Engineer: The target is a putative bacterial pterin-4-alpha-carbinolamine dehydratase, and the binder is an antibody Fv.

Target: MELISFHNIQNFLIELPGWKFENKCLVKEFKFNDYMAGITFVNRLAEQAEGENHHPDLEIGWCRVLVSCTSHDLGGVTDKDVMLAKIAEELF

Starting binder: VH: QVQLQESGPGLVKPSQTLSLTCSFSGFNFSTEKGAIGWIRQPSGKGLEWLAHISSLDIESYNPSLKSRLTISKDTSKNQVSLKITSVTAADTAVYFCARISLKDGYPDSWGQGTLVTVSS VL: DIQMTQSTSSLSASVGDRVTITCRASQSIGNELNWYQQKPGKAVKLLIYWASNLQSGVPSRFSGSGSGTDYTLTISSLQQEDFATYFCQQMRRFRLTFGQGTKLEIK

This is the structural model for those sequences.
Amino acid sequence: MELISFHNIQNFLIELPGWKFENKCLVKEFKFNDYMAGITFVNRLAEQAEGENHHPDLEIGWCRVLVSCTSHDLGGVTDKDVMLAKIAEELF
Amino acid sequence: QVQLQESGPGLVKPSQTLSLTCSFSGFNFSTEKGAIGWIRQPSGKGLEWLAHISSLDIESYNPSLKSRLTISKDTSKNQVSLKITSVTAADTAVYFCARISLKDGYPDSWGQGTLVTVSS
Amino acid sequence: DIQMTQSTSSLSASVGDRVTITCRASQSIGNELNWYQQKPGKAVKLLIYWASNLQSGVPSRFSGSGSGTDYTLTISSLQQEDFATYFCQQMRRFRLTFGQGTKLEIK
């Protein structure tokens, strides 16, 4: 498993509207109609992440969830981080 | 309303590759989130999920069968295909295609199923 | 993996009976459980989602309850068309798992 090049990250971002590459992370803020919809999203994403043994960082606000995907041991974005971003999109 | 129809060979000999096709309507990979997948049921037994493929091209496989399974989609034809290699009598089952709501986590529309028998 | 167990494989009942079918998960699934009805040669039908929510078009005699690891499907007054096999399924993870099924037969 290796870091994805900046060029290839930009190609993935074309397929992931609303995602950004910032500070070596793939990030997106998801917005919800009510607070508990955001909590449900977090719990479902966490269950999938646990099954993959690869986890995002999550910041939960009022009807908003910031999802940050990076491989901390390598200091950047890997294919597992792109997978987590896609899983978040499928769950939303 | 989502409708799904399975198509398969009926009879397959041991060691051959089983190929299944799901044709569906009421769901479009280009405009909607979700997955199409395969679930099988041997006679008198429970349901076993095999694989699904999402609108974002995430392929998910049952780990106990992963080395033998390949799922693919043809968005232009509204079809999803499953191949199972090196079949044995244990692969004799009714095979169902289903639309899987990944947001809600469940198969919400099912086909009628197609029987595949593995026999010499 | 999350395993789903339906300890009763078949159940006999008469029209008009109240019937309960049980399902147990190997770990807590937070009400993320569905119930399905299966008849031979027919598409599988979703009855109950999220443990207790009735799917559109499903008769109100069907209901679901439970929490944690233990869930039940109840048919309050059995009708002729309700003789079928019933499966539970966890929706906690994409790796789907189903109970073995409970066949409801006419007595």
């Amino acid at each position: 498993m290796e870091l994805i090049s900046f060029h290839n990250i930009q190609n993935f971002l074309i397929e992931l509207p609303g995602w950004k590459f910032e500070n070596k992370c793939l990030v997106k803020e998801f917005k919800f109609n009510d607070y508990m919809a955001g909590i449900t999203f977090v719990n479902r994403l966490a269950e999938q992440a646990e099954g993959e043994n690869h986890h995002p960082d999550l910041e939960i606000g009022w009807c908003r969830v910031l999802v940050s995907c990076t491989s901390h041991d390598l200091g950047g974005v890997t294919d597992k981080d792109v997978m987590l971003a896609k899983i978040a999109e499928e769950l939303f | 309303q989502v409708q799904l129809q399975e198509s398969g060979p009926g009879l397959v000999k041991p060691s051959q590759t089983l190929s299944l096709t799901c044709s569906f309507s009421g769901f479009n990979f280009s405009t909607e989130k979700g997955a199409i997948g395969w679930i099988r049921q041997p006679s008198g037994k429970g349901l076993e999920w095999l694989a699904h493929i999402s609108s974002l091209d995430i392929e998910s496989y049952n780990p106990s069968l992963k080395s033998r399974l390949t799922i693919s989609k043809d968005t232009s034809k509204n079809q999803v295909s499953l191949k199972i290699t090196s079949v044995t009598a244990a692969d004799t089952a009714v095979y169902f295609c289903a639309r899987i709501s990944l947001k809600d986590g469940y198969p919400d529309s099912w086909g009628q199923g197609t029987l595949v028998t593995v026999s010499s | 993996d999350i395993q789903m167990t339906q300890s009763t494989s078949s159940l006999s009942a008469s029209v008009g009976d109240r019937v309960t079918i049980t399902c147990r998960a190997s770990q807590s699934i937070g009400n993320e459980l569905n119930w399905y009805q299966q008849k031979p040669g027919k598409a599988v039908k979703l009855l109950i989602y999220w443990a207790s929510n009735l799917q559109s078009g499903v008769p109100s005699r069907f209901s679901g309850s439970g929490s944690g690891t233990d869930y039940t499907l109840t048919i309050s007054s059995l009708q002729q068309e309700d003789f079928a096999t019933y499966f539970c399924q966890q929706m906690r993870r994409f790796r789907l798992t189903f109970g073995q099924g409970t066949k409801l037969e006419i007595k």

Where is the site?

Analyst: It is mostly helical, centered on target residues R44 to G51 and M83 to F92, and mixes glutamates with basic and hydrophobic side chains. Binder residues are marked HC or LC, for heavy or light chain, and numbered sequentially along each; unmarked residues are the target's. All structures and binding effects here are computed predictions, not laboratory measurements.

Engineer: What do HC K33->P and HC G105->L do together?

Analyst: They are predicted to weaken binding. In CDR-H1, HC K33 forms a salt bridge with E89 and hydrogen-bonds to its backbone, while HC G105 in CDR-H3 grazes R44. The mutant cannot be placed reliably, and the two effects are not separated.

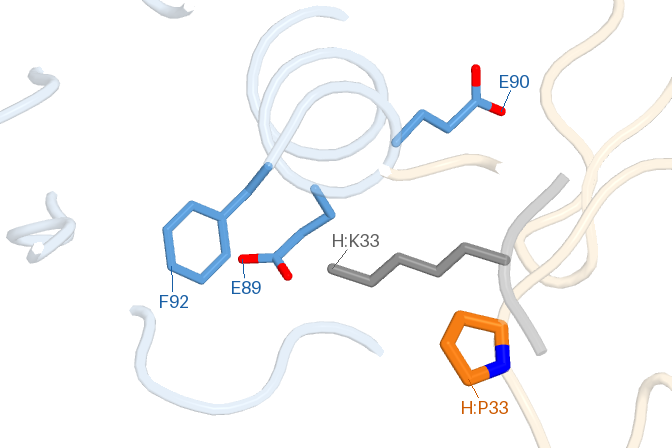
HC K33->P, with the old side chain gray, the new one orange, and target E89, E90 and F92 blue. These views use one predicted model apiece and draw its polar contacts as dashes; the discussion ignores those that don't recur across predictions.

Engineer: And HC L102->N with LC F94->Y?

Analyst: Predicted affinity is lower. HC L102 in CDR-H3 rests against E90, and LC F94 in CDR-L3 against Q48 and L91. Added polarity may disturb that packing, though the new pose is uncertain.

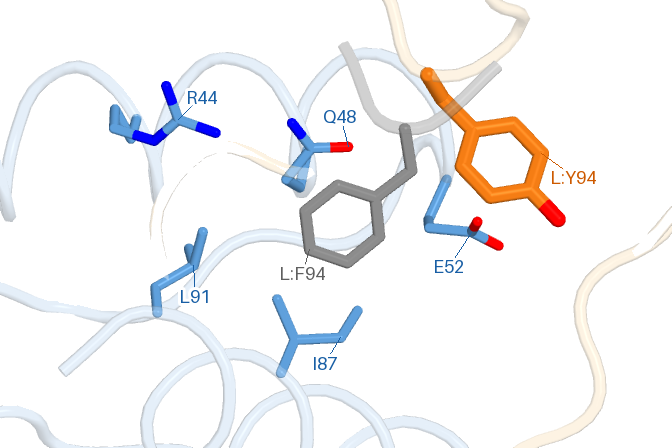
LC F94->Y, overlaid on the earlier pose near target Q48, I87 and L91.

Engineer: What about HC K33->P alone?

Analyst: It is computed to be unfavorable. No dependable pose emerges, but proline cannot pair with E89 and may also distort the loop.

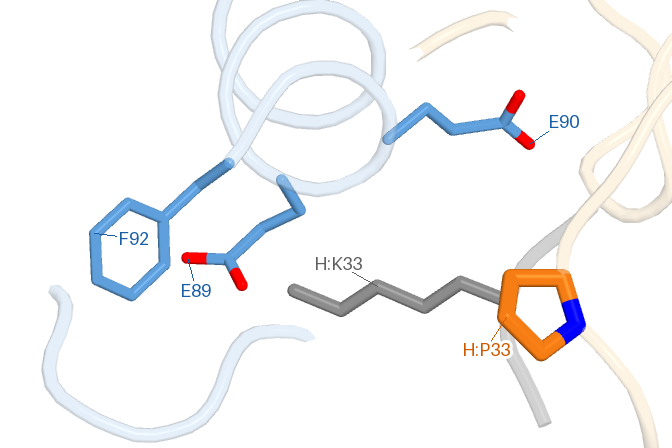
HC K33->P beside target E89, E90 and F92.

Engineer: How about HC L56->E with LC R93->N?

Analyst: Predicted affinity decreases. HC L56 in CDR-H2 lies against K86 and E90, and LC R93 in CDR-L3 pairs with E47. The mutant's placement is unresolved, but a more negative binder plausibly suits these glutamates poorly.

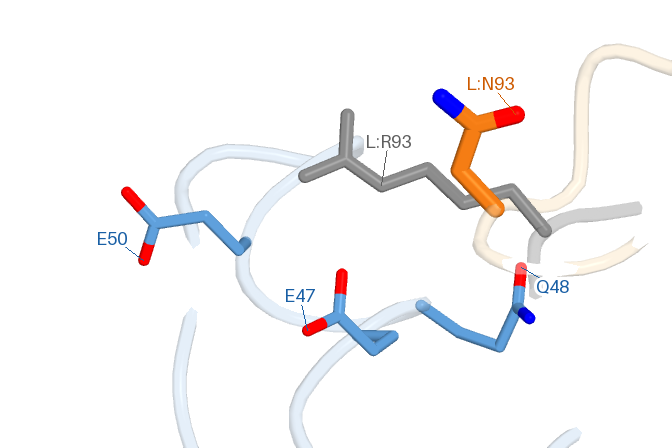
LC R93->N, overlaid on the earlier pose near target E47, Q48 and E50.

Engineer: And HC K33->P with LC F94->K?

Analyst: The pair is predicted to diminish binding, with no trustworthy pose. It replaces a ring beside L91 with a charge, but the proline is already unfavorable alone, so the new lysine's share is unknown.

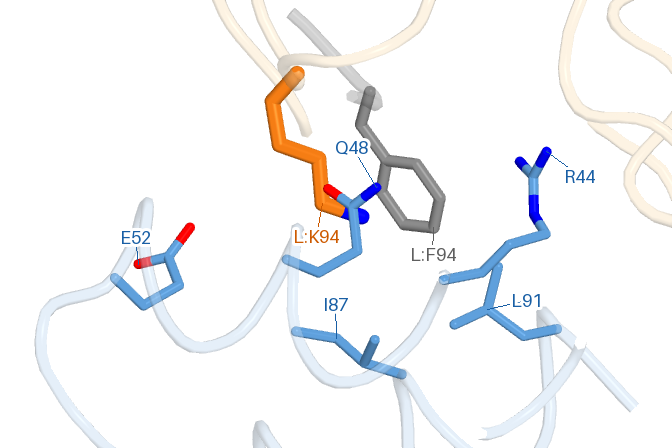
LC F94->K, overlaid on the earlier pose near target Q48, I87 and L91.

Engineer: What does HC K33->E do?

Analyst: Predicted affinity is lower. The geometry is uncertain, but reversing the charge probably turns attraction to E89 into repulsion.

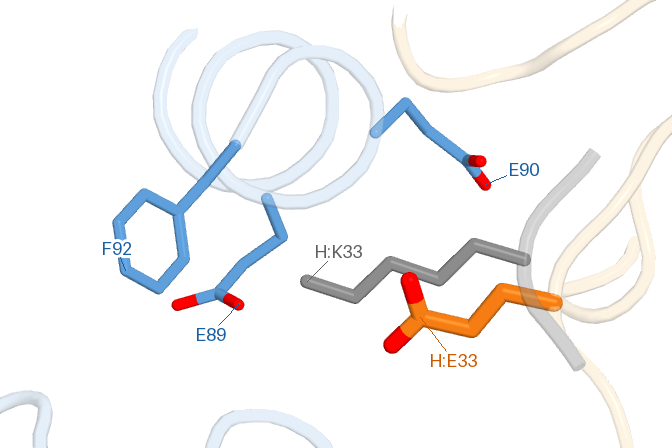
HC K33->E, overlaid on the earlier pose near target E89, E90 and F92.

Engineer: And HC K103->D, in CDR-H3?

Analyst: It is predicted to weaken binding. The lysine lies along L91 and F92, its backbone hydrogen-bonding to R44. Aspartate may be too short and acidic here, although no reliable pose confirms that.

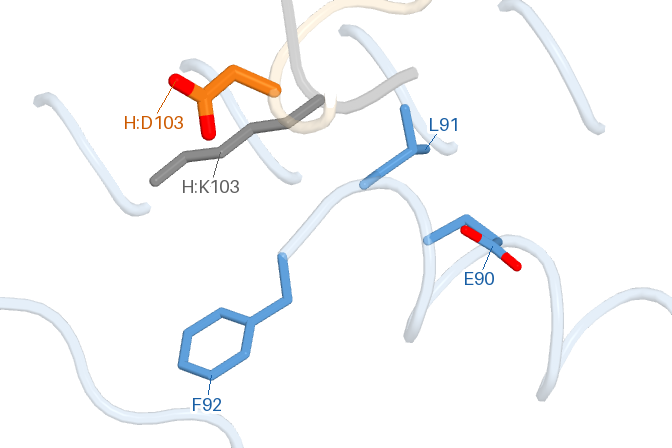
HC K103->D, overlaid on the earlier pose near target E90, L91 and F92.

Engineer: How does HC L56->N fare?

Analyst: Predicted affinity decreases, and the pose is unsettled. Polar asparagine presumably cannot match leucine's packing against the carbon stems of K86 and E90.

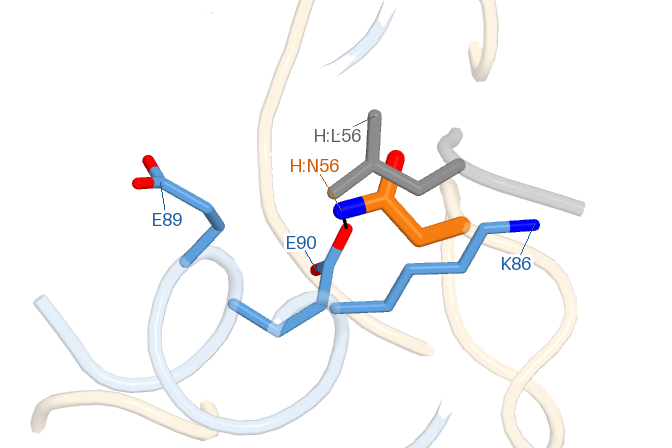
HC L56->N beside target K86, E89 and E90.

Engineer: What about HC K33->I with HC L102->D?

Analyst: They are computed to be unfavorable, so the starting design remains the incumbent. The mutant has no clear placement; removing the partner of E89 or introducing an acid near E90 could each contribute.

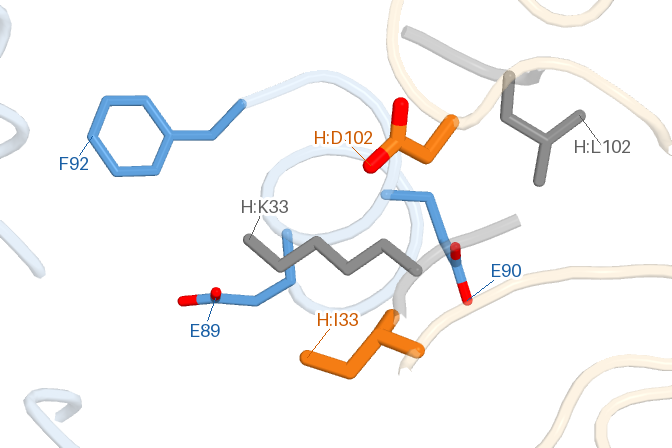
HC K33->I and HC L102->D, overlaid on the earlier pose near target E89, E90 and F92.

Engineer: And HC S55->R, in CDR-H2?

Analyst: It is predicted to strengthen binding greatly, and this mutant becomes the incumbent. Arginine, like serine, only brushes E90, so its direct contacts do not explain the gain. Elsewhere, the HC G34 backbone gains a hydrogen bond to E90. Better seating or general attraction to the acidic surface may be responsible.

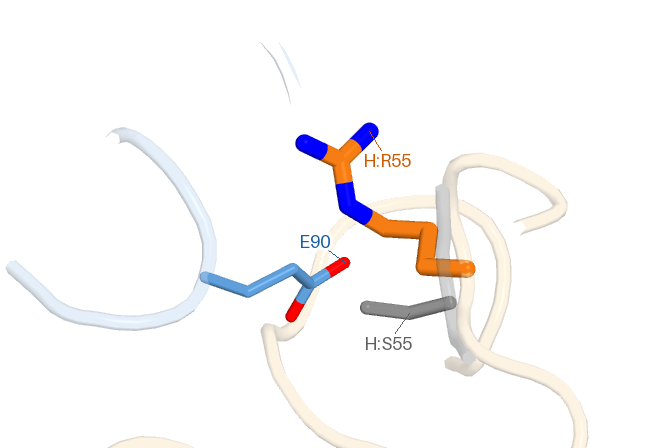
HC S55->R beside target E90.

Engineer: What do HC G105->L and HC P107->I do on that background?

Analyst: Predicted affinity increases, and both substitutions join the incumbent. HC L105 settles against R44, where glycine has no lasting contact. Neither proline nor isoleucine at HC 107 engages the target steadily. The new packing is a plausible cause, but altered CDR-H3 flexibility could also matter.

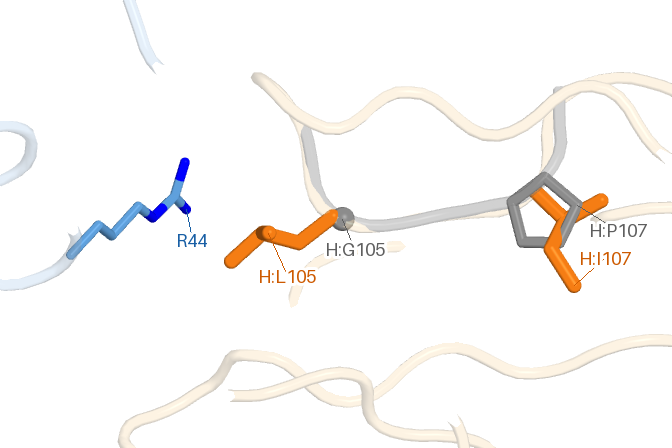
HC G105->L and HC P107->I with target R44.

Engineer: How about HC L102->F with LC W50->Y, in CDR-L2?

Analyst: They are predicted to diminish binding. Phenylalanine still meets E90, and tyrosine, like tryptophan, merely skims R44. However, HC K103 loses its packing against L91, suggesting that the pair shifts CDR-H3.

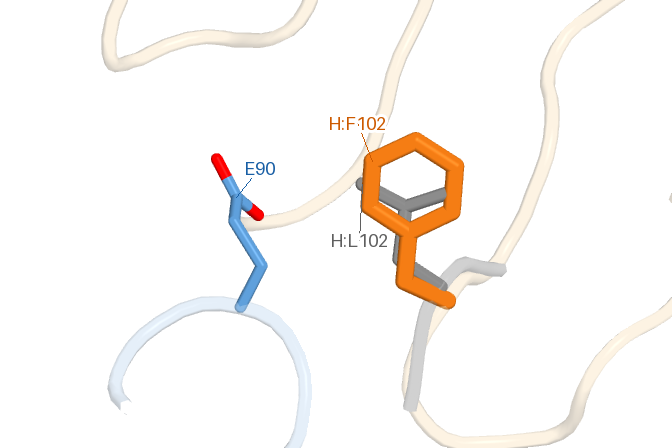
HC L102->F beside target E90.

Engineer: And HC S54->W with HC L56->K, both in CDR-H2?

Analyst: Predicted affinity is far lower. Tryptophan contacts I87 and E90 but gives up serine's hydrogen bond to E90. Lysine reaches the E15 backbone and still touches K86, but loses leucine's backbone bonds to K86 and E90 and its packing against E89 and E90. Although HC R55 gains a salt bridge and HC K33 gains packing, both with E90, HC K33 loses its E89 bridge, and HC I58 leaves I87 and E90. The larger side chains seem to disrupt a close fit.

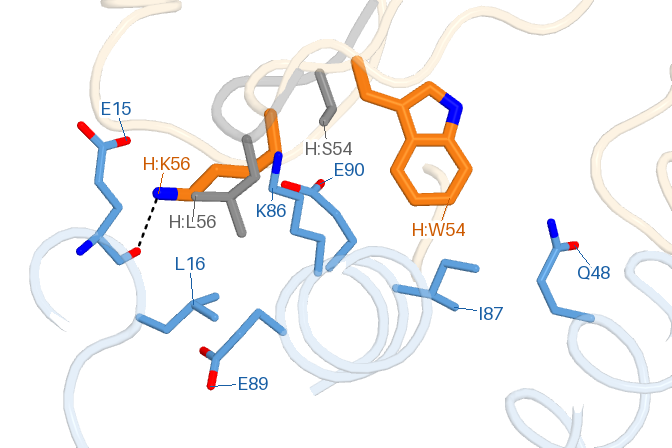
HC S54->W and HC L56->K among target E15, K86, I87, E89 and E90.

Engineer: What happens with HC L105->R and LC F94->Y?

Analyst: Predicted affinity decreases sharply. Arginine keeps the R44 packing and pairs with E47, but brings a like charge close to R44. Tyrosine adds a backbone bond to Q48 and loses I87. Meanwhile, LC R93 loses its E47 bridge and E50 contact, and HC I58 leaves M83. Repulsion and competition for E47 are plausible, but tyrosine may share the blame.

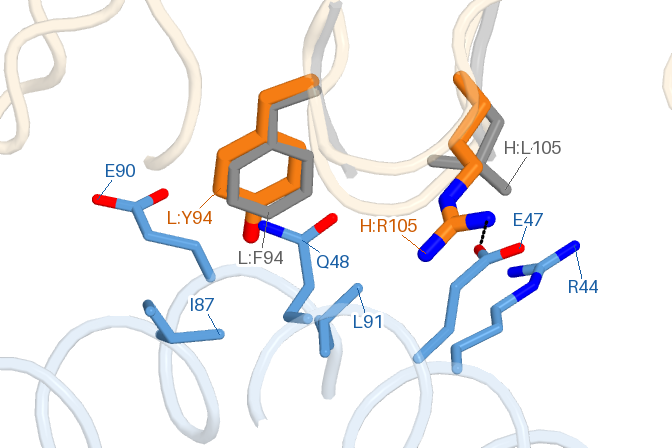
HC L105->R and LC F94->Y among target R44, E47, Q48, I87 and L91.

Engineer: And HC I58->L, in CDR-H2?

Analyst: Predicted affinity is essentially unchanged, and the incumbent keeps isoleucine. Leucine retains K86 and I87 but not M83 or E90, and HC L56 loses its backbone bond to E90. Those contacts apparently allow some latitude.

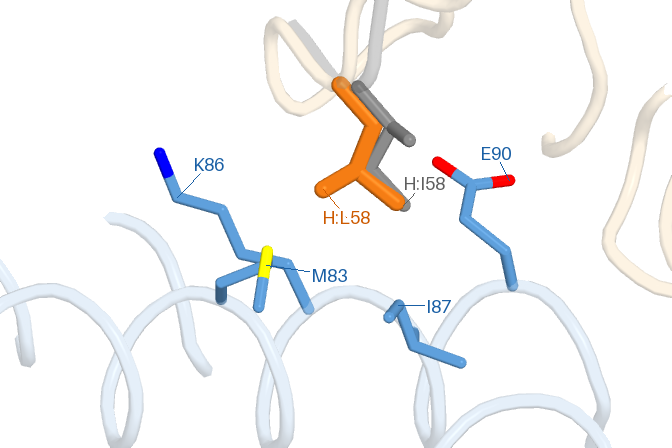
HC I58->L beside target M83, K86, I87 and E90.

Engineer: What about HC I107->P with LC R92->Y?

Analyst: They are computed to be strongly unfavorable. In CDR-L3, tyrosine forfeits arginine's salt bridge with E47 and finds no stable contact. HC I58 also loses M83, and LC R93 loses E50. The missing bridge is a likely cause, though proline could act indirectly from HC 107, which still holds no steady contact.

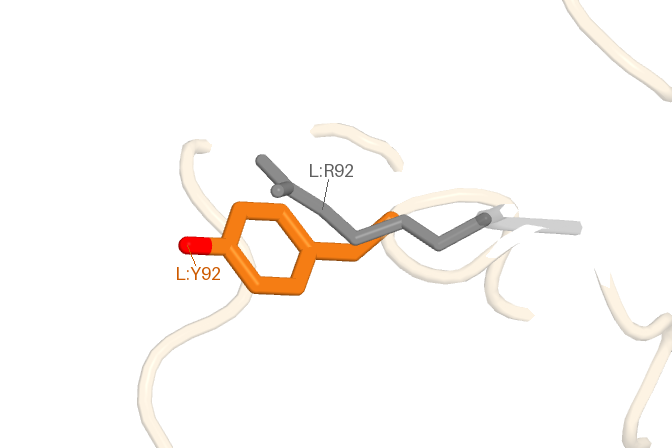
LC R92->Y, with the old binder overlaid on the new pose and no target residue close enough to draw.

Engineer: How do HC S60->N and HC L105->G fare?

Analyst: They are predicted to weaken binding. Neither residue at HC 60, in CDR-H2, engages the target consistently, while glycine gives up the R44 packing. The HC K33 bridge to E89 and the HC L56 backbone bond to E90 also disappear. This fits a useful role for HC L105 without isolating it.

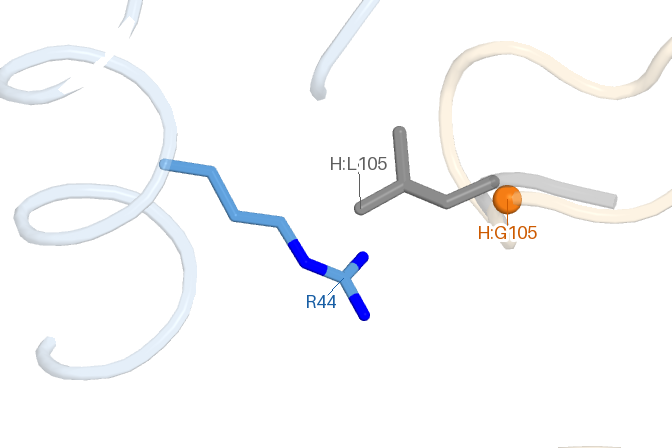
HC L105->G beside target R44.

Engineer: Which design is best overall?

Analyst: The incumbent carrying HC S55->R, HC G105->L and HC P107->I. Its predicted affinity is far higher than the start's, and its interface is modelled with confidence.

Sequence: VH: QVQLQESGPGLVKPSQTLSLTCSFSGFNFSTEKGAIGWIRQPSGKGLEWLAHISRLDIESYNPSLKSRLTISKDTSKNQVSLKITSVTAADTAVYFCARISLKDLYIDSWGQGTLVTVSS VL: DIQMTQSTSSLSASVGDRVTITCRASQSIGNELNWYQQKPGKAVKLLIYWASNLQSGVPSRFSGSGSGTDYTLTISSLQQEDFATYFCQQMRRFRLTFGQGTKLEIK

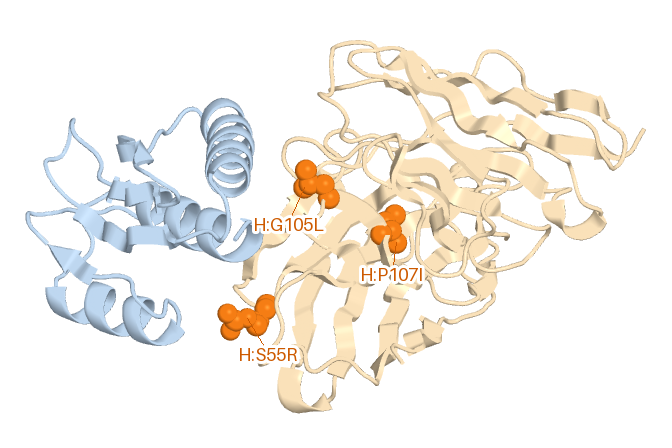
The whole complex, with the target pale blue, the binder pale orange and the substituted side chains as orange spheres.

Engineer: So what does this target want from a binder?

Analyst: The predictions favor complementary charges: HC K33 for E89, LC R92 and LC R93 for E47, and LC E32 for R44. Arginine at HC 55, near E90, gives the only predicted gain traced to a single substitution.

They also favor a small hydrogen-bonding side chain at HC 54, aliphatic ones at HC 56, HC 58, HC 102 and HC 105, lysine's long stem at HC 103, and phenylalanine at LC 94 against I87 and L91. Several of these preferences rest on paired substitutions, and LC E32 on contacts alone.

They argue against proline or glutamate at HC 33, aspartate at HC 103 and asparagine at HC 56. More tentatively, they discourage bulky rings at HC 54 or HC 102, positive charge beside R44, and removing the arginines that face E47.